Student: What are we starting from?

Tutor: The target is an endoplasmic reticulum aminopeptidase 1-like protein from Euteleosteomorpha, possibly a single domain of it: MKTQDLPDVVVSVSKNPHGYQLAWDFLRANWHTMIKKFDLGSSTISYLVTGVTNQYSTREMLDEVRSFFGSLTEETGSEMRCILQAYETIEDNIRWMDKNLPLLQAWLDKRNRRVSHEDL

Student: And the binder is this nanobody, numbered sequentially along its chain: DVQLVESGGGLVQPGGSLRLSCAASGDTSNILMMGWYRQAPGKQRELVATIIDEEFVNYADSVKGRFTISRDNAKNTVYLQMNSLRPEDTAVYYCNAFSKTPSGPVDEYWGQGTLVTVSS

Predicted complex (target, then binder):
């Protein structure tokens, strides 16, 4: 496998539900190696960060992402635009879940009462 | 699809070493990530190590500095060198792979496991 293919491999694994934590852990373990190979500001690093993190929707995952990138220096990525956008994307996903899960539950509760009534 | 066969398990004294092998066969050209997991009796299966290509690795904290994962792409084989073994390393060790399917989704494949027993 060529080194250029590495970000695509990691992002592909992250699309399997059993692989998304593995992909994140892999990104963290190899971050410094990858930024040396692909340069910190490259579209390749941006693709990796976005592809691994953009589906996250829990506070726990946001905390992990903030903790890791927040521990970096400016030279190793702490203020990269794609990382700041990843925080915003995950926060938006969390807000969507917080707002819509109660509404969905209420809709389902009403539907279940109608289904039970019709069965009678 | 991908078939995985582990070997190299056995009985070893504390402080000893073993080397596990996992041979991949079948549709191996689309393998993205390989790894080792272990399951002790009565416990949940846990990650030990993962590798992408021959270079990029990640380890569980409990095995860092003692275990080394490596991969020979020409042989489609992944290895786990286990040094300084402890009784708590006793488990069935499973090989794992993530691979692309022809239809596009990434699937996960498992071997049948090899038993490692660390005991006086």
């Amino acid at each position: 496998m060529k080194t250029q293919d590495l970000p695509d491999v990691v992002v592909s694994v992250s699309k399997n539900p059993h692989g998304y934590q593995l992909a994140w852990d892999f990104l963290r373990a190899n971050w410094h190696t990858m930024i040396k190979k692909f340069d910190l500001g490259s579209s390749t690093i941006s693709y990796l960060v976005t592809g691994v993190t953009n589906q996250y929707s829990t506070r726990e995952m946001l905390d992990e992402v903030r903790s890791f990138f927040g521990s970096l220096t400016e030279e190793t990525g702490s203020e990269m635009r794609c990382i700041l956008q990843a925080y915003e994307t995950i926060e938006d996903n969390i807000r969507w879940m917080d707002k819509n899960l109660p509404l969905l539950q209420a809709w389902l509760d009403k539907r279940n009462r109608r289904v039970s009534h019709e069965d009678l | 699809d991908v078939q995985l066969v582990e070997s190299g398990g056995g009985l070893v004294q504390p402080g000893g070493s073993l080397r596990l092998s996992c041979a991949a066969s079948g549709d191996t050209s689309n393998i993205l990530m390989m790894g080792w997991y272990r399951q002790a009796p009565g416990k949940q299966r846990e990650l030990v190590a993962t590798i992408i290509d021959e270079e990029f690795v990640n380890y569980a904290d409990s095995v860092k500095g003692r275990f080394t994962i490596s991969r020979d792409n020409a042989k489609n084989t992944v290895y786990l060198q286990m040094n300084s073994l402890r009784p708590e390393d006793t488990a069935v060790y499973y090989c794992n792979a993530f691979s692309k399917t022809p239809s596009g989704p990434v699937d996960e494949y498992w071997g049948q496991g090899t038993l490692v027993t660390v005991s006086s």

How does it sit?

Tutor: It lies against a mostly helical surface. In CDR1, L32 and M33 cover target V9, V13 and F26. In CDR2, I52 and F56 meet target L6 and F26, E55 forms a salt bridge with target K37, and the V57 backbone hydrogen-bonds to target N30. CDR3 reaches the target's N16, H18 and G19 loop. All structures and outcomes here are a model's predictions, not laboratory measurements.

Student: Each round mutates the best design so far, the parent. What about L32Y, N58W and D107S? L32 contacts target V9 and V13, N58 meets target A29, and D107 grazes target N16.

Tutor: The variant scores far below the parent, with no reliable pose. The added rings may crowd the helices, but the mutations can't be separated.

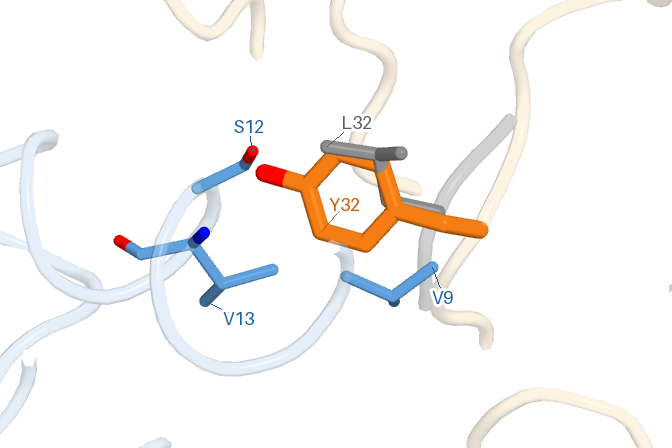
L32Y, laid onto the parent's pose near target V9, S12 and V13, with the old side chain gray, the new one orange and target residues blue. These views use one predicted model apiece and draw its polar contacts as dashes; the discussion ignores those that don't recur across predictions.

Student: Next come L32F, F56L and E108D. Besides L32's valine contacts, F56 spans target L6, F26, N30, T33 and K37, and E108 hydrogen-bonds to target H18.

Tutor: Predicted binding is sharply reduced. The model can't settle on a placement, so no contacts explain the loss.

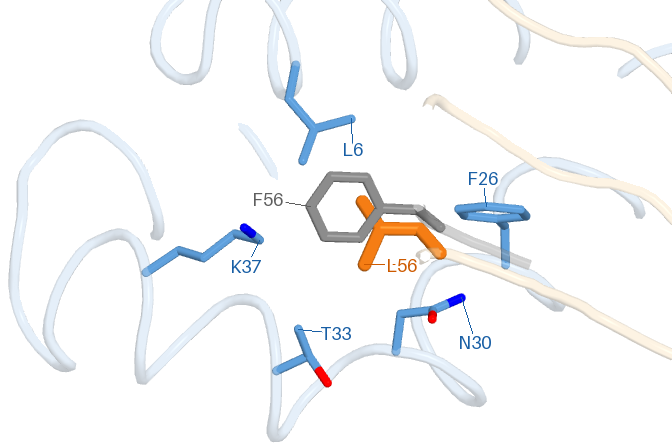
F56L beside target L6, F26, N30, T33 and K37.

Student: What does N58L do alone, changing the CDR2 residue against target A29?

Tutor: It scores above the parent and is carried forward. L58 packs against target D25 and F26. Leucine probably covers that aromatic ring better than a polar amide can.

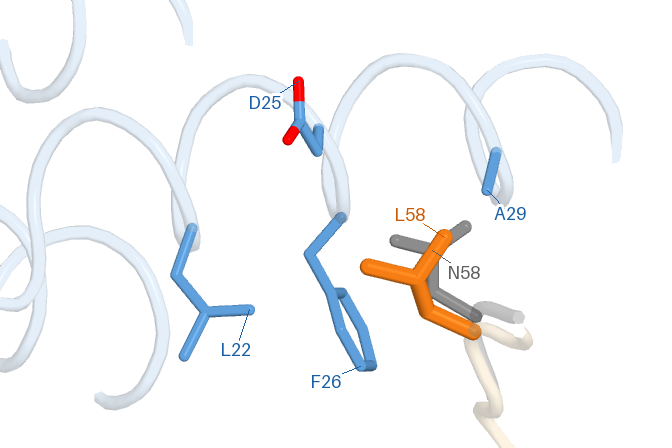
N58L among target L22, D25, F26 and A29.

Student: Then T50N, E55K and L58F? T50 touches target F26, E55 pairs with target K37, and L58 sits on target D25 and F26.

Tutor: Together they are predicted to destabilize the complex. N50 and F58 keep those contacts, and F58 adds target A29. However, K55 has no steady partner, F56 loses target T33 and K37, and M33 loses target L22. Repulsion between the lysines could contribute.

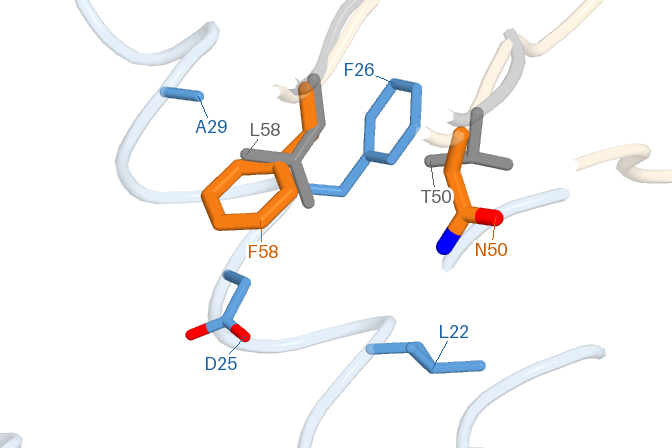
L58F and T50N near target L22, D25, F26 and A29.

Student: How about F56R, L58I and K100Q? F56 and L58 both lie on target F26, while K100 just brushes target S12.

Tutor: This falls far below the parent and yields no dependable pose. Arginine may fit poorly beside the target's nonpolar L6 and F26, though the other mutations could matter too.

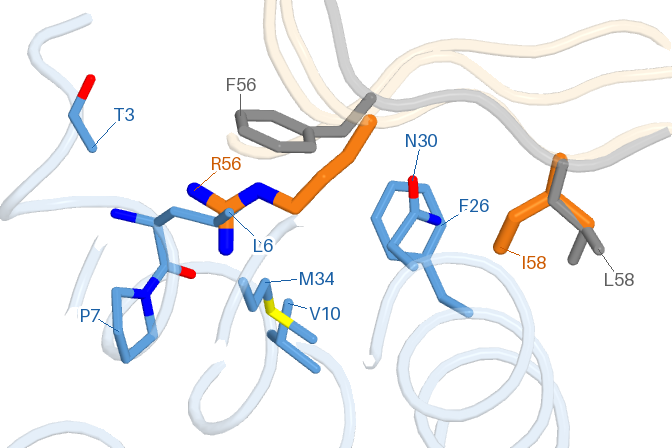
F56R and L58I, laid onto the parent's pose near target L6, F26, N30 and M34.

Student: Suppose we combine L32F, F56W and D107L, at the target's valines, its L6-to-K37 patch and the edge of its N16, respectively.

Tutor: Predicted binding is reduced. F32 keeps the valines and W56 adds target M34, while L107 finds no lasting contact. Elsewhere K100 gains target S12, but M33 loses target V13, and F98 loses target N16 and G19. The larger rings may shift the binder at their neighbours' expense.

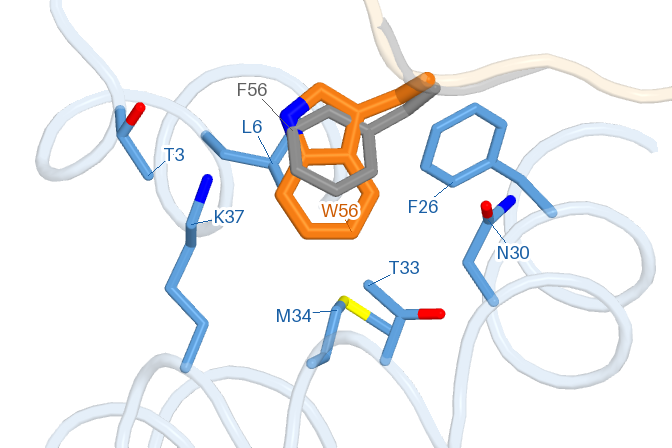
F56W with target L6, F26, N30, T33, M34 and K37.

Student: What happens with E55Q, at the salt bridge to target K37?

Tutor: Predicted binding is essentially unchanged, and the parent stays. Q55 makes no steady contact, so the bridge seems to add little, perhaps because water competes for both charges.

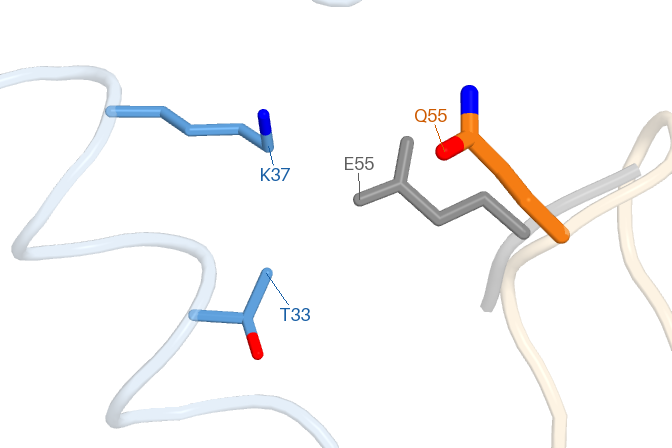
E55Q beside target T33 and K37.

Student: And F56A? That ring touches target L6, F26, N30, T33 and K37.

Tutor: It scores about level with the parent, which we keep. A56 still meets target L6 and F26. The ring's other contacts appear dispensable, so simply losing it is unlikely to explain the earlier drops.

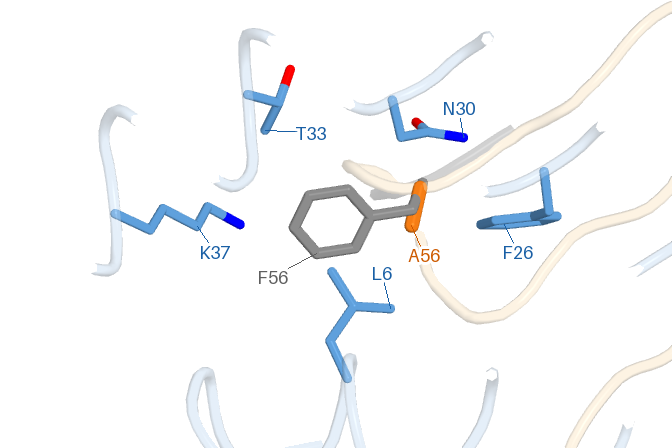
F56A facing target L6, F26, N30, T33 and K37.

Student: Now F56L with L58E, where both old residues touch target F26 and L58 also meets target D25?

Tutor: The pair is predicted to destabilize the complex severely, and the pose becomes uncertain. Since position 56 tolerates alanine, I suspect E58, which would put a negative charge beside the target's aspartate and aromatic ring.

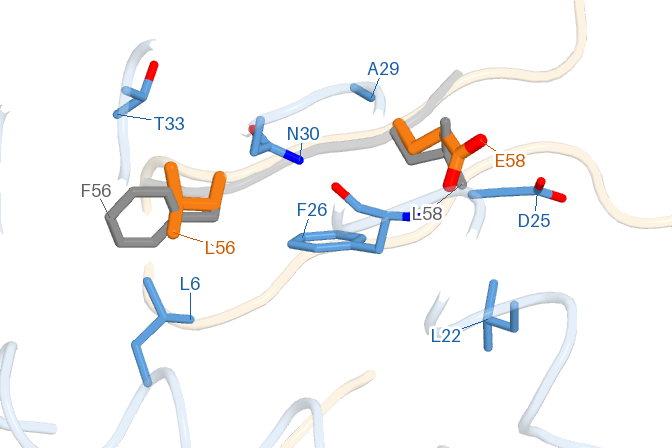
F56L and L58E near target L6, D25, F26, A29 and N30.

Student: What about E108G, at CDR3's hydrogen bond to target H18?

Tutor: There is no real change in predicted binding, so the parent stands. G108 only skims target N16, while T50 gains target L22 and E55 gains target T33. The hydrogen bond looks optional.

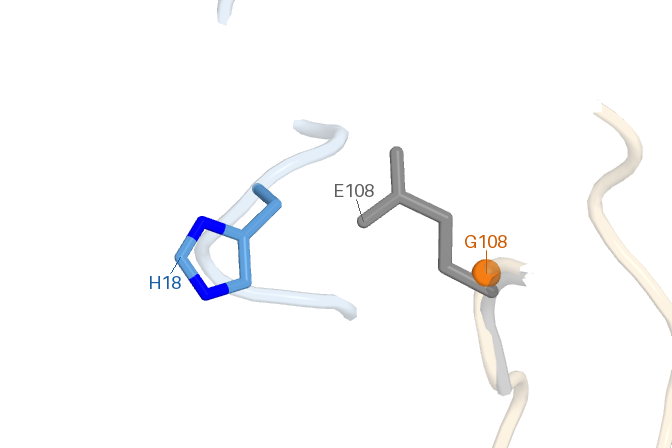
E108G next to target H18.

Student: Take L32R, E55T and F56H. The old residues touch the target's valines, its K37, and the patch around its L6 and F26.

Tutor: That variant scores well below the parent, a large drop with no trustworthy pose. Arginine against valines is a plausible culprit, as burying a charge is costly, but it isn't tested alone.

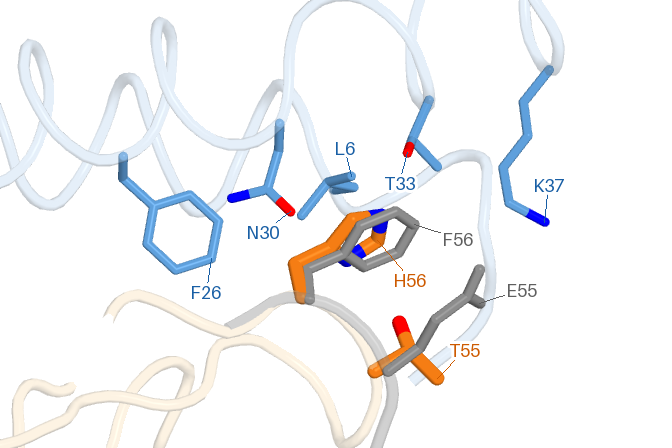
F56H and E55T, laid onto the parent's pose by target L6, F26, T33 and K37.

Student: And T50E, I52V and D53A in CDR2? T50 meets target F26, I52 contacts target M1, L6, V9 and F26, and D53 touches target M1.

Tutor: Predicted binding is greatly reduced, with no clear placement. Glutamate would bring charge against the target's F26, and valine might underfill the nonpolar site. Either could be responsible.

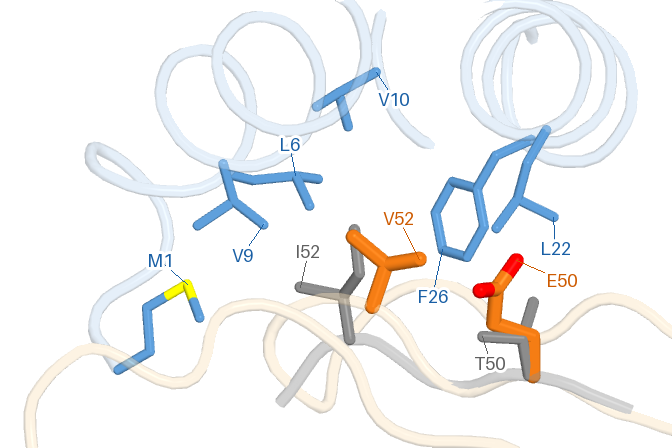
I52V and T50E, laid onto the parent's pose by target M1, L6, V9, L22 and F26.

Student: How do M33I and V106A fare? M33 covers target V13, L22 and F26. V106 rests on target S12, with a backbone hydrogen bond to target N16.

Tutor: They score below the parent. A106 keeps that bond, adds a backbone bond to target S12 and touches target V13, while P105 gains target K15 and N16. Yet I33 and L32 both lose target V13. Isoleucine's early branching may disturb CDR1 packing by more than CDR3 gains.

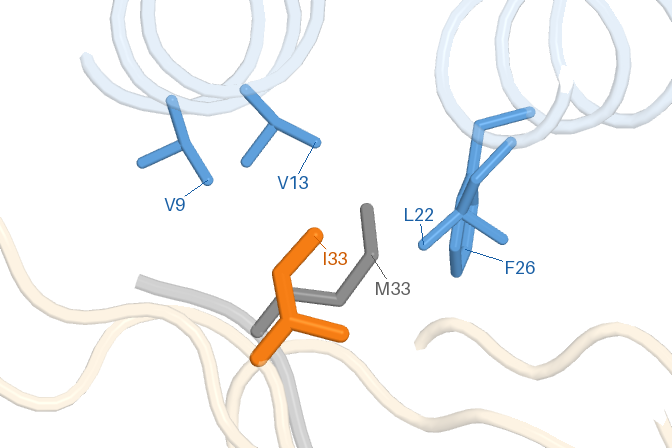
M33I among target V9, V13, L22 and F26.

Student: What of I52L with L58N? I52 lies on target M1, L6, V9 and F26, and L58 on target D25 and F26.

Tutor: The model predicts a destabilized complex. L52 loses target L6, and N58 trades target D25 for A29. Undoing the favorable N58L could be explanation enough, leaving L52's effect unclear.

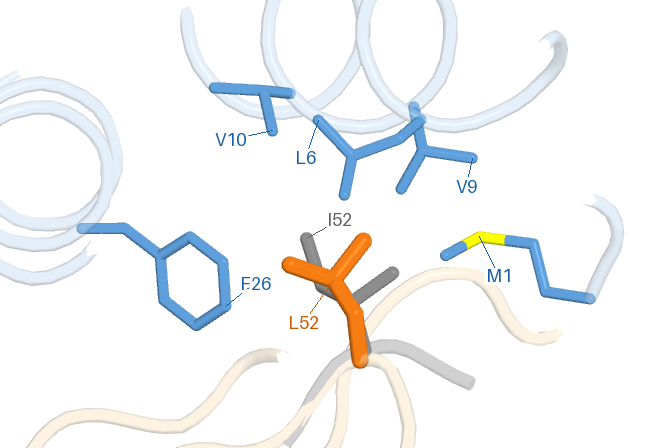
I52L with target M1, L6, V9, V10 and F26.

Student: Consider F56D, F98I and V106L. F56 covers target L6 and F26, F98 touches target V13, N16, G19 and L22, and V106 meets target S12 and N16.

Tutor: The result is far below the parent, without a credible pose. Charge beside nonpolar residues, or losing the ring at 98, might account for it.

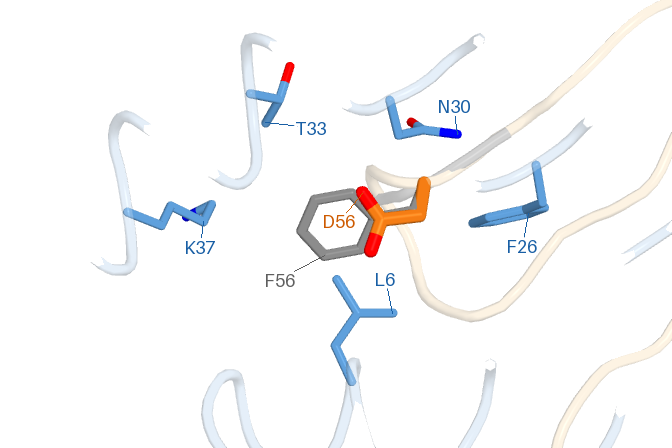
F56D, laid onto the parent's pose near target L6, F26, N30, T33 and K37.

Student: And M33L with D53I? M33 contacts target V13, L22 and F26, and D53 contacts target M1.

Tutor: Predicted binding is improved, making this the new parent. L33 keeps target V13 and L22, and I53 packs against target M1 and K2. T50 gains target L22, F56 gains target T3, and K100 forms a salt bridge with target D8. Removing a charge beside methionine may help, though neither mutation can be credited alone.

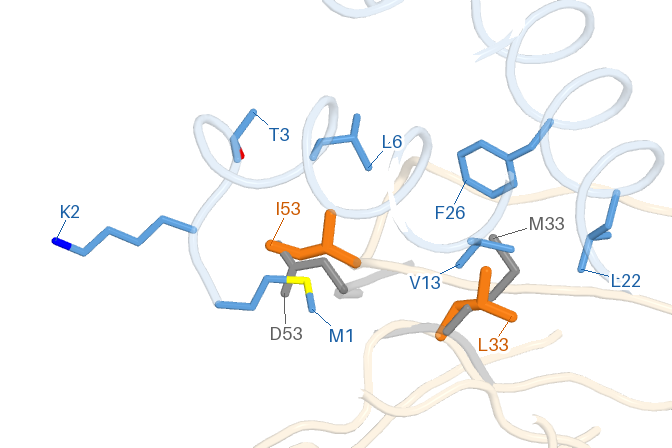
M33L and D53I near target M1, K2, V13, L22 and F26.

Student: What about I53T, F56L and E108Y? I53 touches target M1 and K2, F56 reaches from target T3 and L6 to F26 and K37, and E108 bonds to target H18.

Tutor: It scores below the parent. T53 only grazes target M1 and L6, L56 keeps just target L6, N30 and M34, and Y108 leans on target H18. I52 loses target L6, and K100 loses its salt bridge. Looser CDR2 packing is a possible cause.

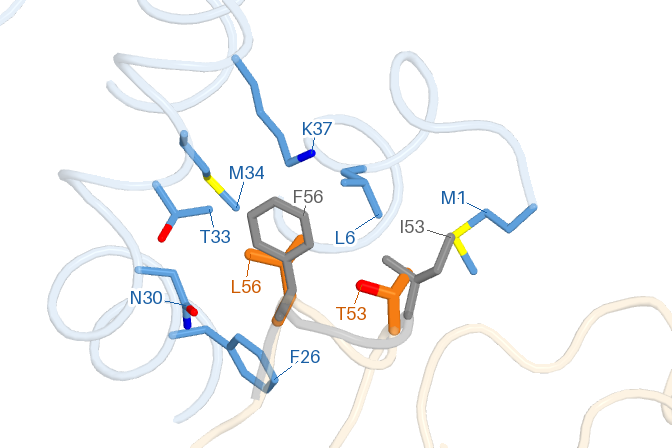
F56L and I53T near target M1, L6, F26, N30 and M34.

Student: And I52F, I53S and F98W? I52 meets target M1, L6, V9 and F26, I53 meets target M1 and K2, and F98 meets target V13, N16, H18, G19 and L22.

Tutor: These are predicted to stabilize the complex, and they are kept. F52 covers target M1, K2, L6 and V9, while S53 has no steady contact. W98 retains its predecessor's partners. L32 and L33 leave target V13, gaining target M1 and V9 respectively, and L33 also loses target L22. Perhaps F52 takes over I53's role while tryptophan fills its site more fully, but their effects aren't separated.

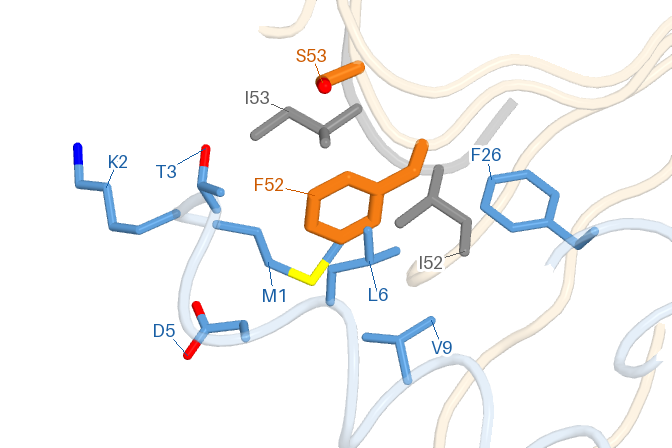
I52F and I53S by target M1, K2, L6, V9 and F26.

Student: Which design is best overall?

Tutor: That one, carrying M33L, I52F, D53S, N58L and F98W. It scores far above the start and has a confidently predicted interface: DVQLVESGGGLVQPGGSLRLSCAASGDTSNILLMGWYRQAPGKQRELVATIFSEEFVLYADSVKGRFTISRDNAKNTVYLQMNSLRPEDTAVYYCNAWSKTPSGPVDEYWGQGTLVTVSS

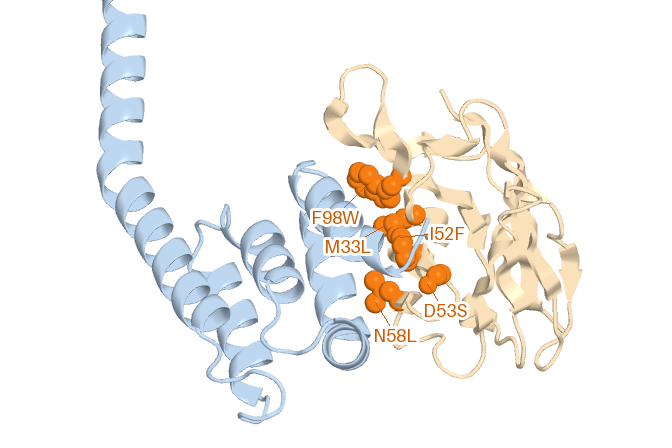
The whole final complex, with the target pale blue, the binder pale orange and side chains that differ from the start as orange spheres.

Student: So what does this target want from a binder?

Tutor: The predictions favor nonpolar cover for its M1, L6, V9, V13, L22 and F26. The clearest evidence is for binder L58 against target F26, the only gain isolated by a single mutation. The best design also has leucines at 32 and 33, aromatics at 52 and 98, and backbone hydrogen bonds from V57 to target N30 and V106 to target N16.

The binder's E55 salt bridge, E108 hydrogen bond and F56 ring each appear dispensable on their own, and position 53 can be small alongside F52 and W98. The predictions argue against charges at binder positions 32, 50, 56 and 58, and against rings at 32 and 58, although those warnings all come from combined mutations.